Practice Problems on a Designed Minibinder for a DUF1330 Domain-Containing Protein

The target is a DUF1330 domain-containing protein from Paracoccus litorisediminis, with this sequence: MASSGINDAGPDRPASCIAAKAPRLQRKPMSAYFIISYDIVDFDMFQNYPPRVWDLLQEHGGELLVSDTEALQIEGERNMMHAIIRFPSQEQALACFNSDAYQNEIKQFRHGSTTNSQVVLARGFDPLTD
The binder is an 89-residue minibinder, and its starting sequence, the first baseline, is: QSILDTFPGRPYRNYTTAEKRVLKAEAEGASKVTKGRFQASSGRYKAALKASARDEARSERERLKALNQYLHDLFRFFLLRDILAELAQ

Modelled complex:
Amino acid sequence: MASSGINDAGPDRPASCIAAKAPRLQRKPMSAYFIISYDIVDFDMFQNYPPRVWDLLQEHGGELLVSDTEALQIEGERNMMHAIIRFPSQEQALACFNSDAYQNEIKQFRHGSTTNSQVVLARGFDPLTD
Amino acid sequence: QSILDTFPGRPYRNYTTAEKRVLKAEAEGASKVTKGRFQASSGRYKAALKASARDEARSERERLKALNQYLHDLFRFFLLRDILAELAQ
């Protein structure tokens, strides 16, 4: 869920299911966002994680909006890494997180190299519709 | 007007043959530059890891700075790699 992965422009396999069903929802799909922070304790191990997560995000439609190890501290204490990844839907975000590739291989490079992690999946908001 | 400005997060559509030719040339040029930047920042990041063994507080700031640049260069390079792969079919 980390700091890598810019969203692909490639075609989704059956991605158009949403487009075929609800015209009103097609104007504004319910985007979902992983909001992520953590500290890094093993920088050598950590470097294995971003390239792999990038490829995984492309496969699942994830778009890396923020990857910043130098975020400005405005209030409270910051972590070493802050990242935000947008998905077209919560379902796709969870499919990425629950994928075999992430759970059985990629996750270990971050879990083995970081502490004080917080990963939440938040819903997008459009004041005009919700 | 650079077509690359519409990636990522922008609708991608089929371009005409002329537009694809321009996009391919822009992506090829940008890809060489970003690969060089990625390789250079990767080297600086690894050097920062080696240097940091001597002064933990200063080295943490240096590692985070080097990691930030390395990741941004990596992601830019991977984006262009993926664009070129898509255009090549």
Every structure and every binding outcome below is computed; none has been tested in the laboratory.

Problem: Three swaps are made together on the binder's helix 3: L71->F, L74->Q and F78->I. In the baseline, L71 packs against the target's P50, L74 against P50 and P51, and F78 against P51 and W54. How does the trio fare?

Solution: It falls far behind the baseline in the prediction, and the baseline stays as it is. The model does not settle on a trustworthy placement, so no new contacts can be read. One likely reason is that polar glutamine suits the greasy proline patch poorly, but the three swaps cannot be separated.

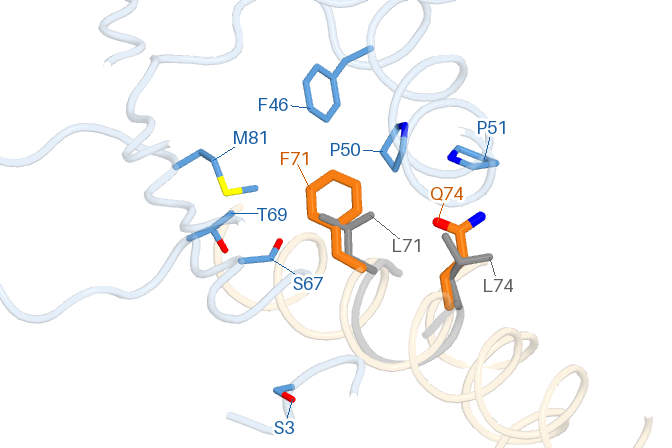
Close-up of L71->F and L74->Q, with old side chains gray, new ones orange and the target's residues, including P50, P51 and T69, blue. Dashes in these pictures mark polar contacts in a single prediction; the description keeps to bonds found in a majority of the models.

Problem: Near the end of helix 3, D82->S and E86->M are combined. The binder's D82 hydrogen-bonds to the target's W54, while E86 has no steady contact. Does predicted binding hold?

Solution: Predicted binding is reduced, and neither swap is kept. Again the modelled placement is too uncertain to show what S82 or M86 touches. The contacts therefore give no firm reason, and the blame cannot be divided between the two.

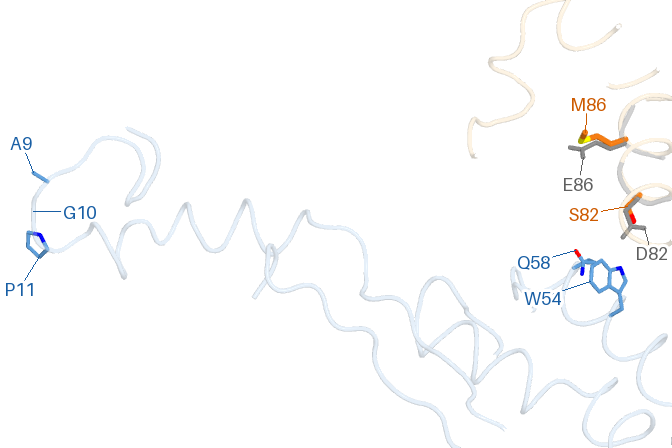
Close-up of D82->S and E86->M, with the target's W54 and Q58 among the residues drawn.

Problem: Now E86->A is tried alone. This helix 3 glutamate makes no steady contact with the target. What does trimming it to a small, uncharged side chain do?

Solution: Predicted binding is unchanged, so the baseline stands. A86 touches nothing steadily either, which fits the flat result. Elsewhere, the binder's D82 now sits near the target's D55, two negative charges close together, without a visible penalty.

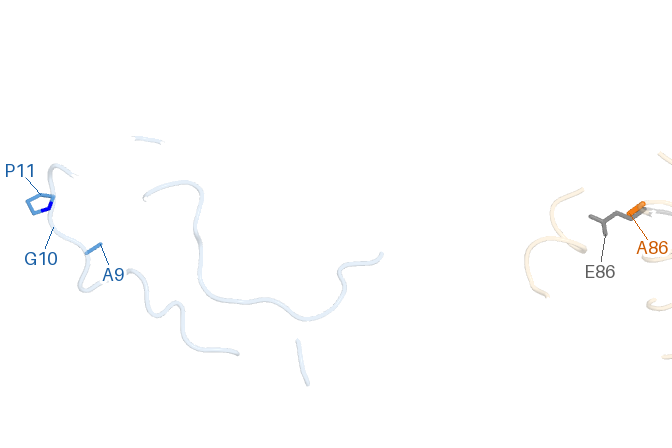
Close-up of E86->A, with the target's A9, G10 and P11 drawn.

Problem: In the middle of helix 3, the binder's R63 packs against the target's F43. The swap is R63->L, which exchanges a long, charged side chain for a shorter, nonpolar one. Is that ahead or behind?

Solution: This design comes out ahead in the prediction and becomes the new baseline, so L63 is carried forward. L63 still packs on F43, though the binder shifts and its L67 loses contact with the target's F46. Probably a nonpolar side chain simply suits an aromatic neighbor better than a charged one does.

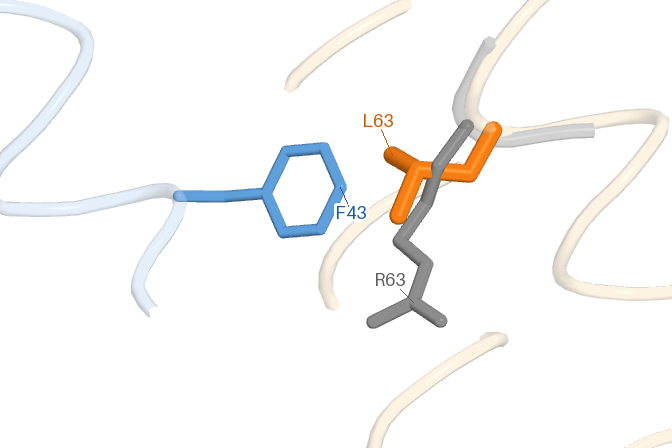
Close-up of R63->L beside the target's F43, with the old binder laid onto the new pose.

Problem: Also on helix 3, the binder's H72 uses its side chain to hydrogen-bond to the backbone of the target's S67. H72->M removes that option. How much does predicted binding suffer?

Solution: It is level with the baseline, which is retained. M72 finds no steady contact and the pose shifts. The lost hydrogen bond seems to count for little in this prediction, perhaps because the shift compensates, though the contacts do not show how.

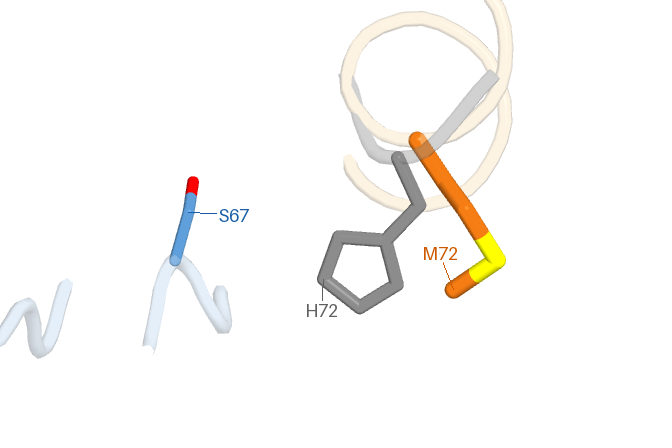
Close-up of H72->M, with the target's S67 drawn.

Problem: Two distant swaps are paired: P8->E on helix 1, where the proline touches nothing steadily, and F78->L on helix 3, where the phenylalanine packs on the target's P51 and W54. What happens?

Solution: Predicted binding does not move, and the baseline is kept. L78 still reaches P51 and W54, and E8 makes no steady contact. The pose shifts, and the binder's L74 loses the target's P50. Leucine is also nonpolar, which probably explains why it can stand in for phenylalanine here.

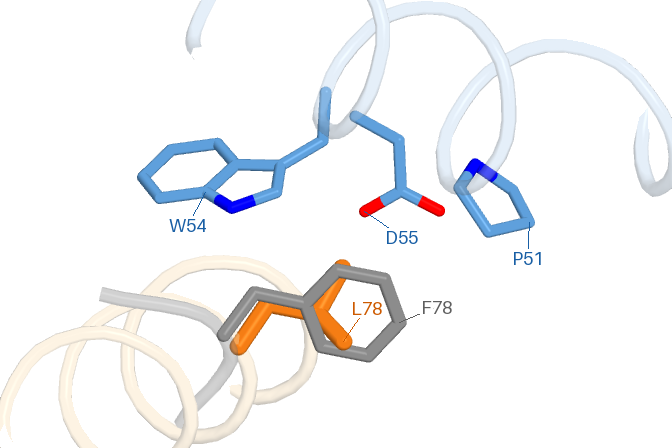
Close-up of F78->L, with the target's P51, W54 and D55 drawn.

Problem: On helix 2, E26 has no steady contact with the target. Does E26->M, charged to nonpolar, alter the result?

Solution: The design matches the baseline, which remains in place. M26 makes no steady contact either, so a flat outcome is unsurprising.

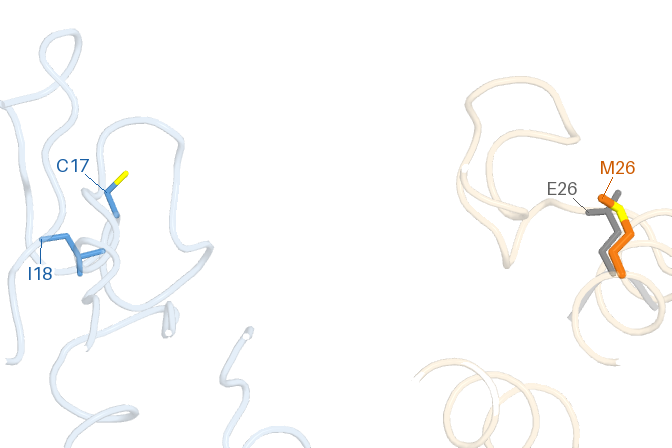
Close-up of E26->M, with the target's C17 and I18 drawn.

Problem: G9 lies on helix 1, away from any steady target contact. The single swap is G9->A, adding just a methyl group. Could it matter?

Solution: Predicted binding is improved, and A9 joins the baseline. It still touches nothing on the target, although the pose shifts. Alanine generally favors helices more than glycine does, so a steadier helix 1 is a plausible reason, but the contacts themselves do not explain the gain.

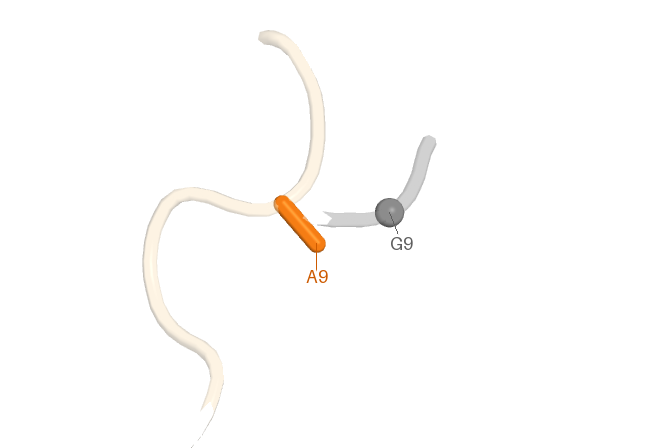
Close-up of G9->A, with the old binder laid onto the new pose and no target residue near enough to be drawn.

Problem: Three helix 3 swaps arrive together: L63->V, L67->Y and F78->V. In the baseline, L63 packs on the target's F43, L67 on F43 and T69, and F78 on P51 and W54. Where does this design land?

Solution: Far behind, so the baseline is unchanged. V63 keeps F43, and Y67 reaches I40, F43 and F46, but V78 holds only W54. The binder's E60, L64 and L74 also lose contacts, with M80, F43 and P51 respectively. The smaller valines may fill the surface less well; the trio does not reveal which swap costs most.

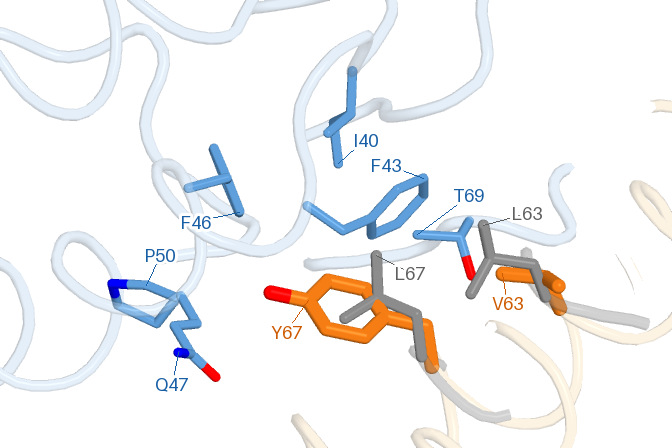
Close-up of L67->Y and L63->V, with the target's I40, F43, F46 and T69 among the residues drawn.

Problem: P8->N is tried alone on helix 1, at a position with no steady target contact. Does the polar replacement help?

Solution: It comes out behind in the prediction and is not adopted. N8 touches nothing steadily, so the contacts offer no explanation.

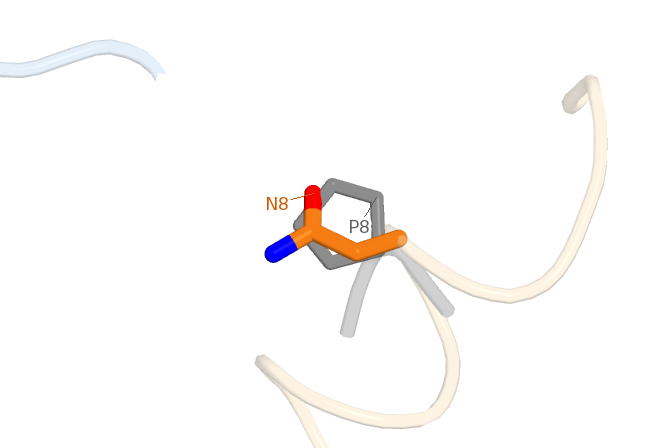
Close-up of P8->N, with no target residue near enough to be drawn.

Problem: Helix 3 takes L67->M, L74->I and D82->R at once. L67 packs on the target's F43 and T69, L74 on P50 and P51, and D82 hydrogen-bonds to W54. What is the combined effect?

Solution: Predicted binding is weaker, and the baseline holds. M67 gains I40 and F46 while keeping F43 and T69, but I74 loses its steady contacts and R82 packs on Q58 instead of bonding to W54. The binder's R81 also loses its salt bridge with the target's D55. Those losses may outweigh M67's broader reach.

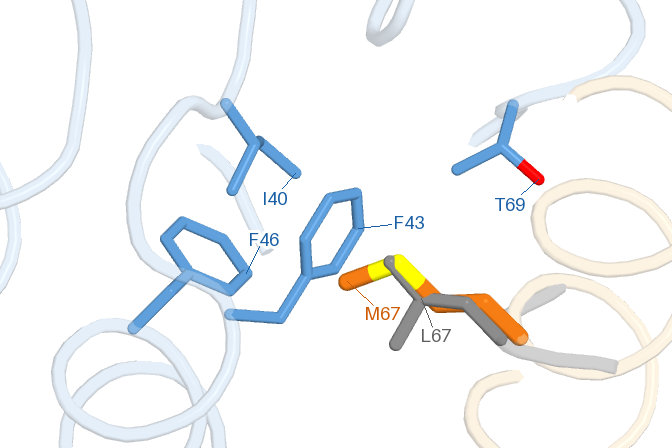
Close-up of L67->M, with the target's I40, F43, F46 and T69 drawn.

Problem: F7->E on helix 1 and Y15->A in a loop replace two aromatic residues, neither of which steadily touches the target. Is the pair neutral?

Solution: No: the design falls behind, and both swaps are dropped. E7 and A15 make no steady contacts, so the interface gives no reason.

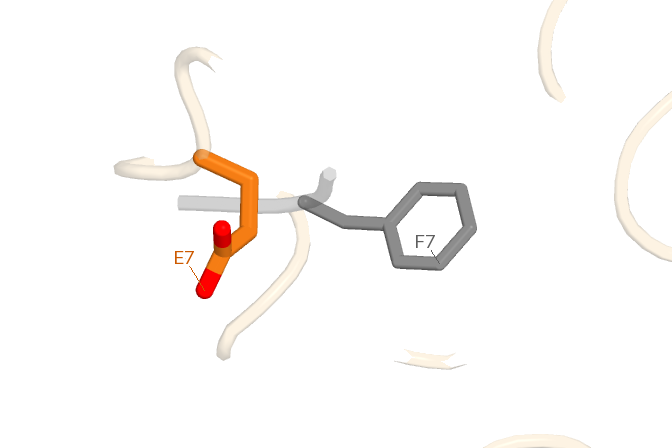
Close-up of F7->E, with no target residue near enough to be drawn.

Problem: L49->M on helix 2 joins E60->Q and D82->E on helix 3. L49 packs on the target's F43, E60 on M80, and D82 hydrogen-bonds to W54. Can these modest swaps improve matters?

Solution: Predicted binding is reduced, so none is kept. M49 adds D44 to F43, and the binder's L67 regains F46, but Q60 has only a faint contact with M80. E82 keeps its bond to W54 and packs on W54 and Q58, with its negative charge near the target's D55. That repulsion may contribute, though D82 came similarly close in the E86->A design at no visible cost.

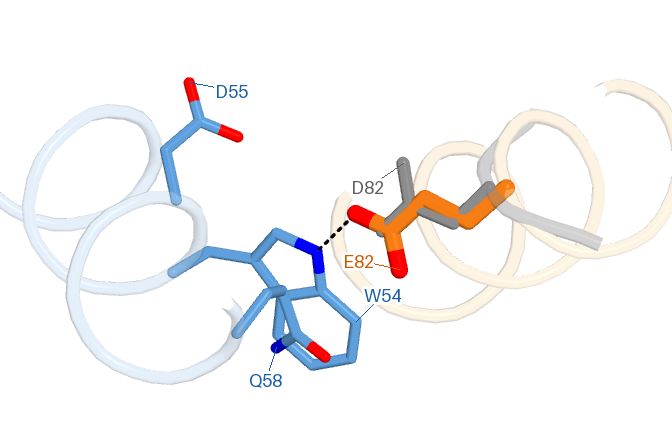
Close-up of D82->E, with the target's W54, D55 and Q58 drawn.

Problem: N68->R, L71->I and D82->I are combined on helix 3. N68 packs on and hydrogen-bonds to the target's D68, T69 and E70, L71 packs on P50, and D82 bonds to W54. Does positive charge beside D68 and E70 pay off?

Solution: The design drops far behind, and the baseline survives. R68 forms salt bridges with D68 and E70 but loses T69; I71 keeps P50; I82 hardly meets W54. The binder's L67 and Y70 gain contacts with F46 and Q47, while H72 and R81 lose theirs with S67 and D55. The new charge pairs probably do not replace the lost hydrogen bonds, but the swaps remain entangled.

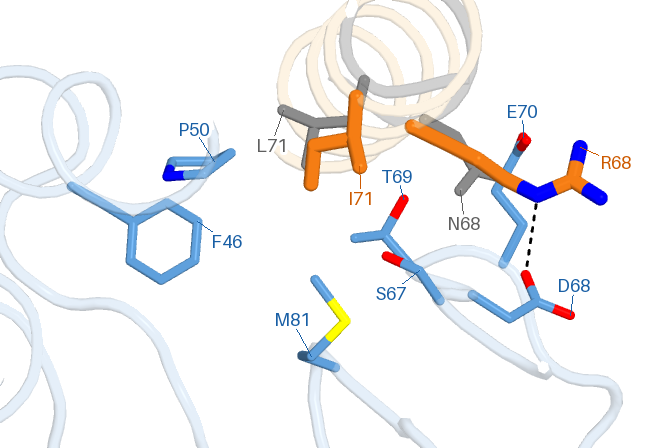
Close-up of N68->R and L71->I, with the target's P50, D68, T69 and E70 among the residues drawn.

Problem: P8->N returns, now with A53->P and K65->R on helix 3. P8 and A53 have no steady target contact, while K65 packs on the target's E70. How does the set compare?

Solution: It comes out ahead, so N8, P53 and R65 all enter the baseline. R65 packs on E70 and forms a salt bridge with it, a natural pairing of opposite charges and a possible source of the gain. N8 and P53 still touch nothing steadily, and no single swap can claim the credit.

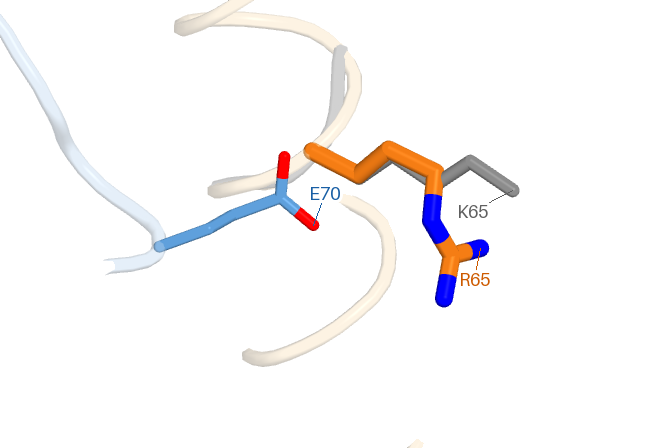
Close-up of K65->R, with the target's E70 drawn.

Problem: Y45->E on helix 2 is joined by F78->M and R81->N on helix 3. Y45 packs on the target's F43 and bonds to its backbone, F78 packs on P51 and W54, and R81 forms a salt bridge with D55. What do the exchanges cost?

Solution: Predicted binding is about equal, and the baseline stays. M78 retains P51 and W54, as a flexible nonpolar side chain plausibly can. E45 and N81 have no steady contacts, and why their losses leave no mark is unclear.

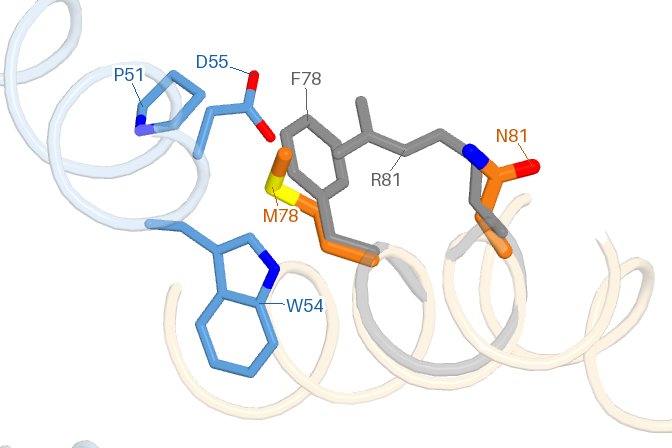
Close-up of F78->M and R81->N, with the target's P51, W54 and D55 drawn.

Problem: The binder's own D55, on helix 3, has no steady target contact. D55->E keeps the charge and lengthens the side chain. Is it harmless?

Solution: The design lands behind the baseline and is set aside. E55 touches nothing steadily, so the interface leaves this result unexplained.

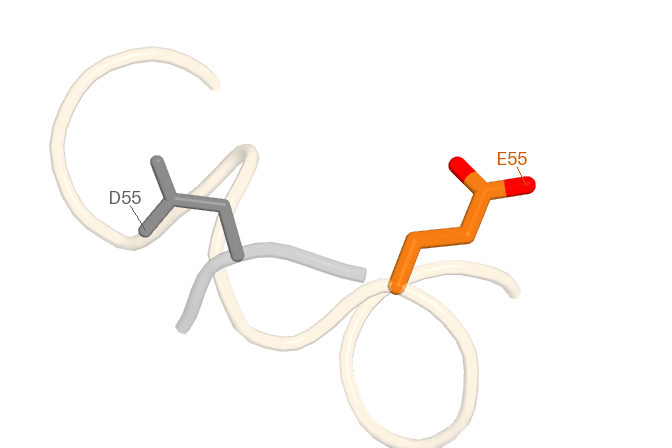
Close-up of D55->E, with the old binder laid onto the new pose and no target residue near enough to be drawn.

Problem: F7->E and Y15->A are paired again, this time on a baseline containing N8, P53 and R65. F7 and Y15 still lack steady target contacts. Does the new background matter?

Solution: Predicted binding is stronger, and both swaps are carried forward. The backbones of E7 and N8 now hydrogen-bond to the target's E63, and T6 and N8 pack on it. These contacts may explain the gain, but which background change makes the difference is not isolated.

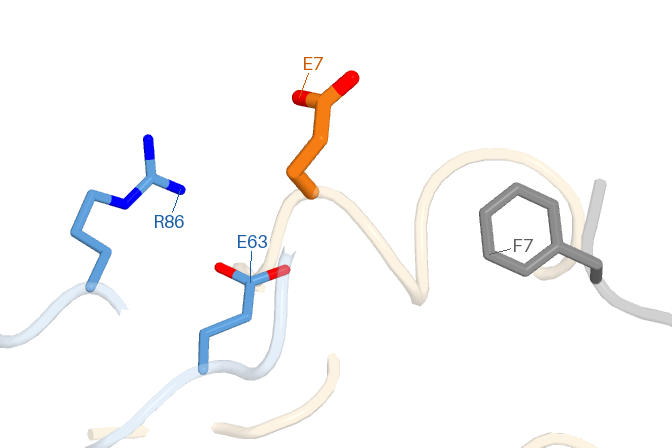
Close-up of F7->E, with the target's E63 and R86 drawn and the old binder laid onto the new pose.

This last design is the overall best, predicted to be far better than the start; its sequence is: QSILDTENARPYRNATTAEKRVLKAEAEGASKVTKGRFQASSGRYKAALKASPRDEARSERELLRALNQYLHDLFRFFLLRDILAELAQ

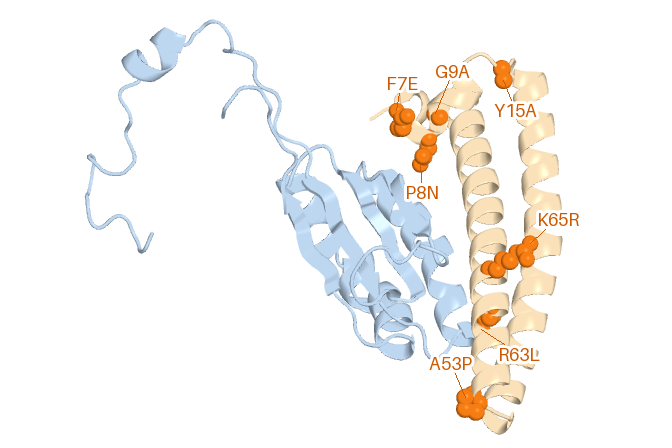
The whole final complex, with the target pale blue, the binder pale orange and the side chains that differ from the start shown as orange spheres.

What does this target want from a binder? The predictions favor a nonpolar face on helix 3. L63, L64 and L67 cover the target's F43, with L64 and L67 also meeting T69, while L71, L74, F75, F78 and L79 cover P50, P51 and W54. At position 63, leucine beats arginine on its own. At 78, leucine and methionine appear tolerable, whereas isoleucine and valine occur only in designs that fall far behind, always with other swaps. Replacements at 67, 71 and 74 also appear only in losing combinations, so keeping leucine there is the cautious choice.

Beside that face, the predictions favor polar N68 near D68, T69 and E70, and a positive side chain at 65 facing E70. D82, which bonds to W54, is worth keeping, since every design that replaces it trails, though never as a lone swap. H72 looks more replaceable, and so may Y45 and R81. At the other end, N8 and E7 reach E63 only in the final background. Avoid judging a position by contact alone: G9->A helps and D55->E hurts without touching the target, and P8->N, like the F7->E and Y15->A pair, changes its result with its surroundings.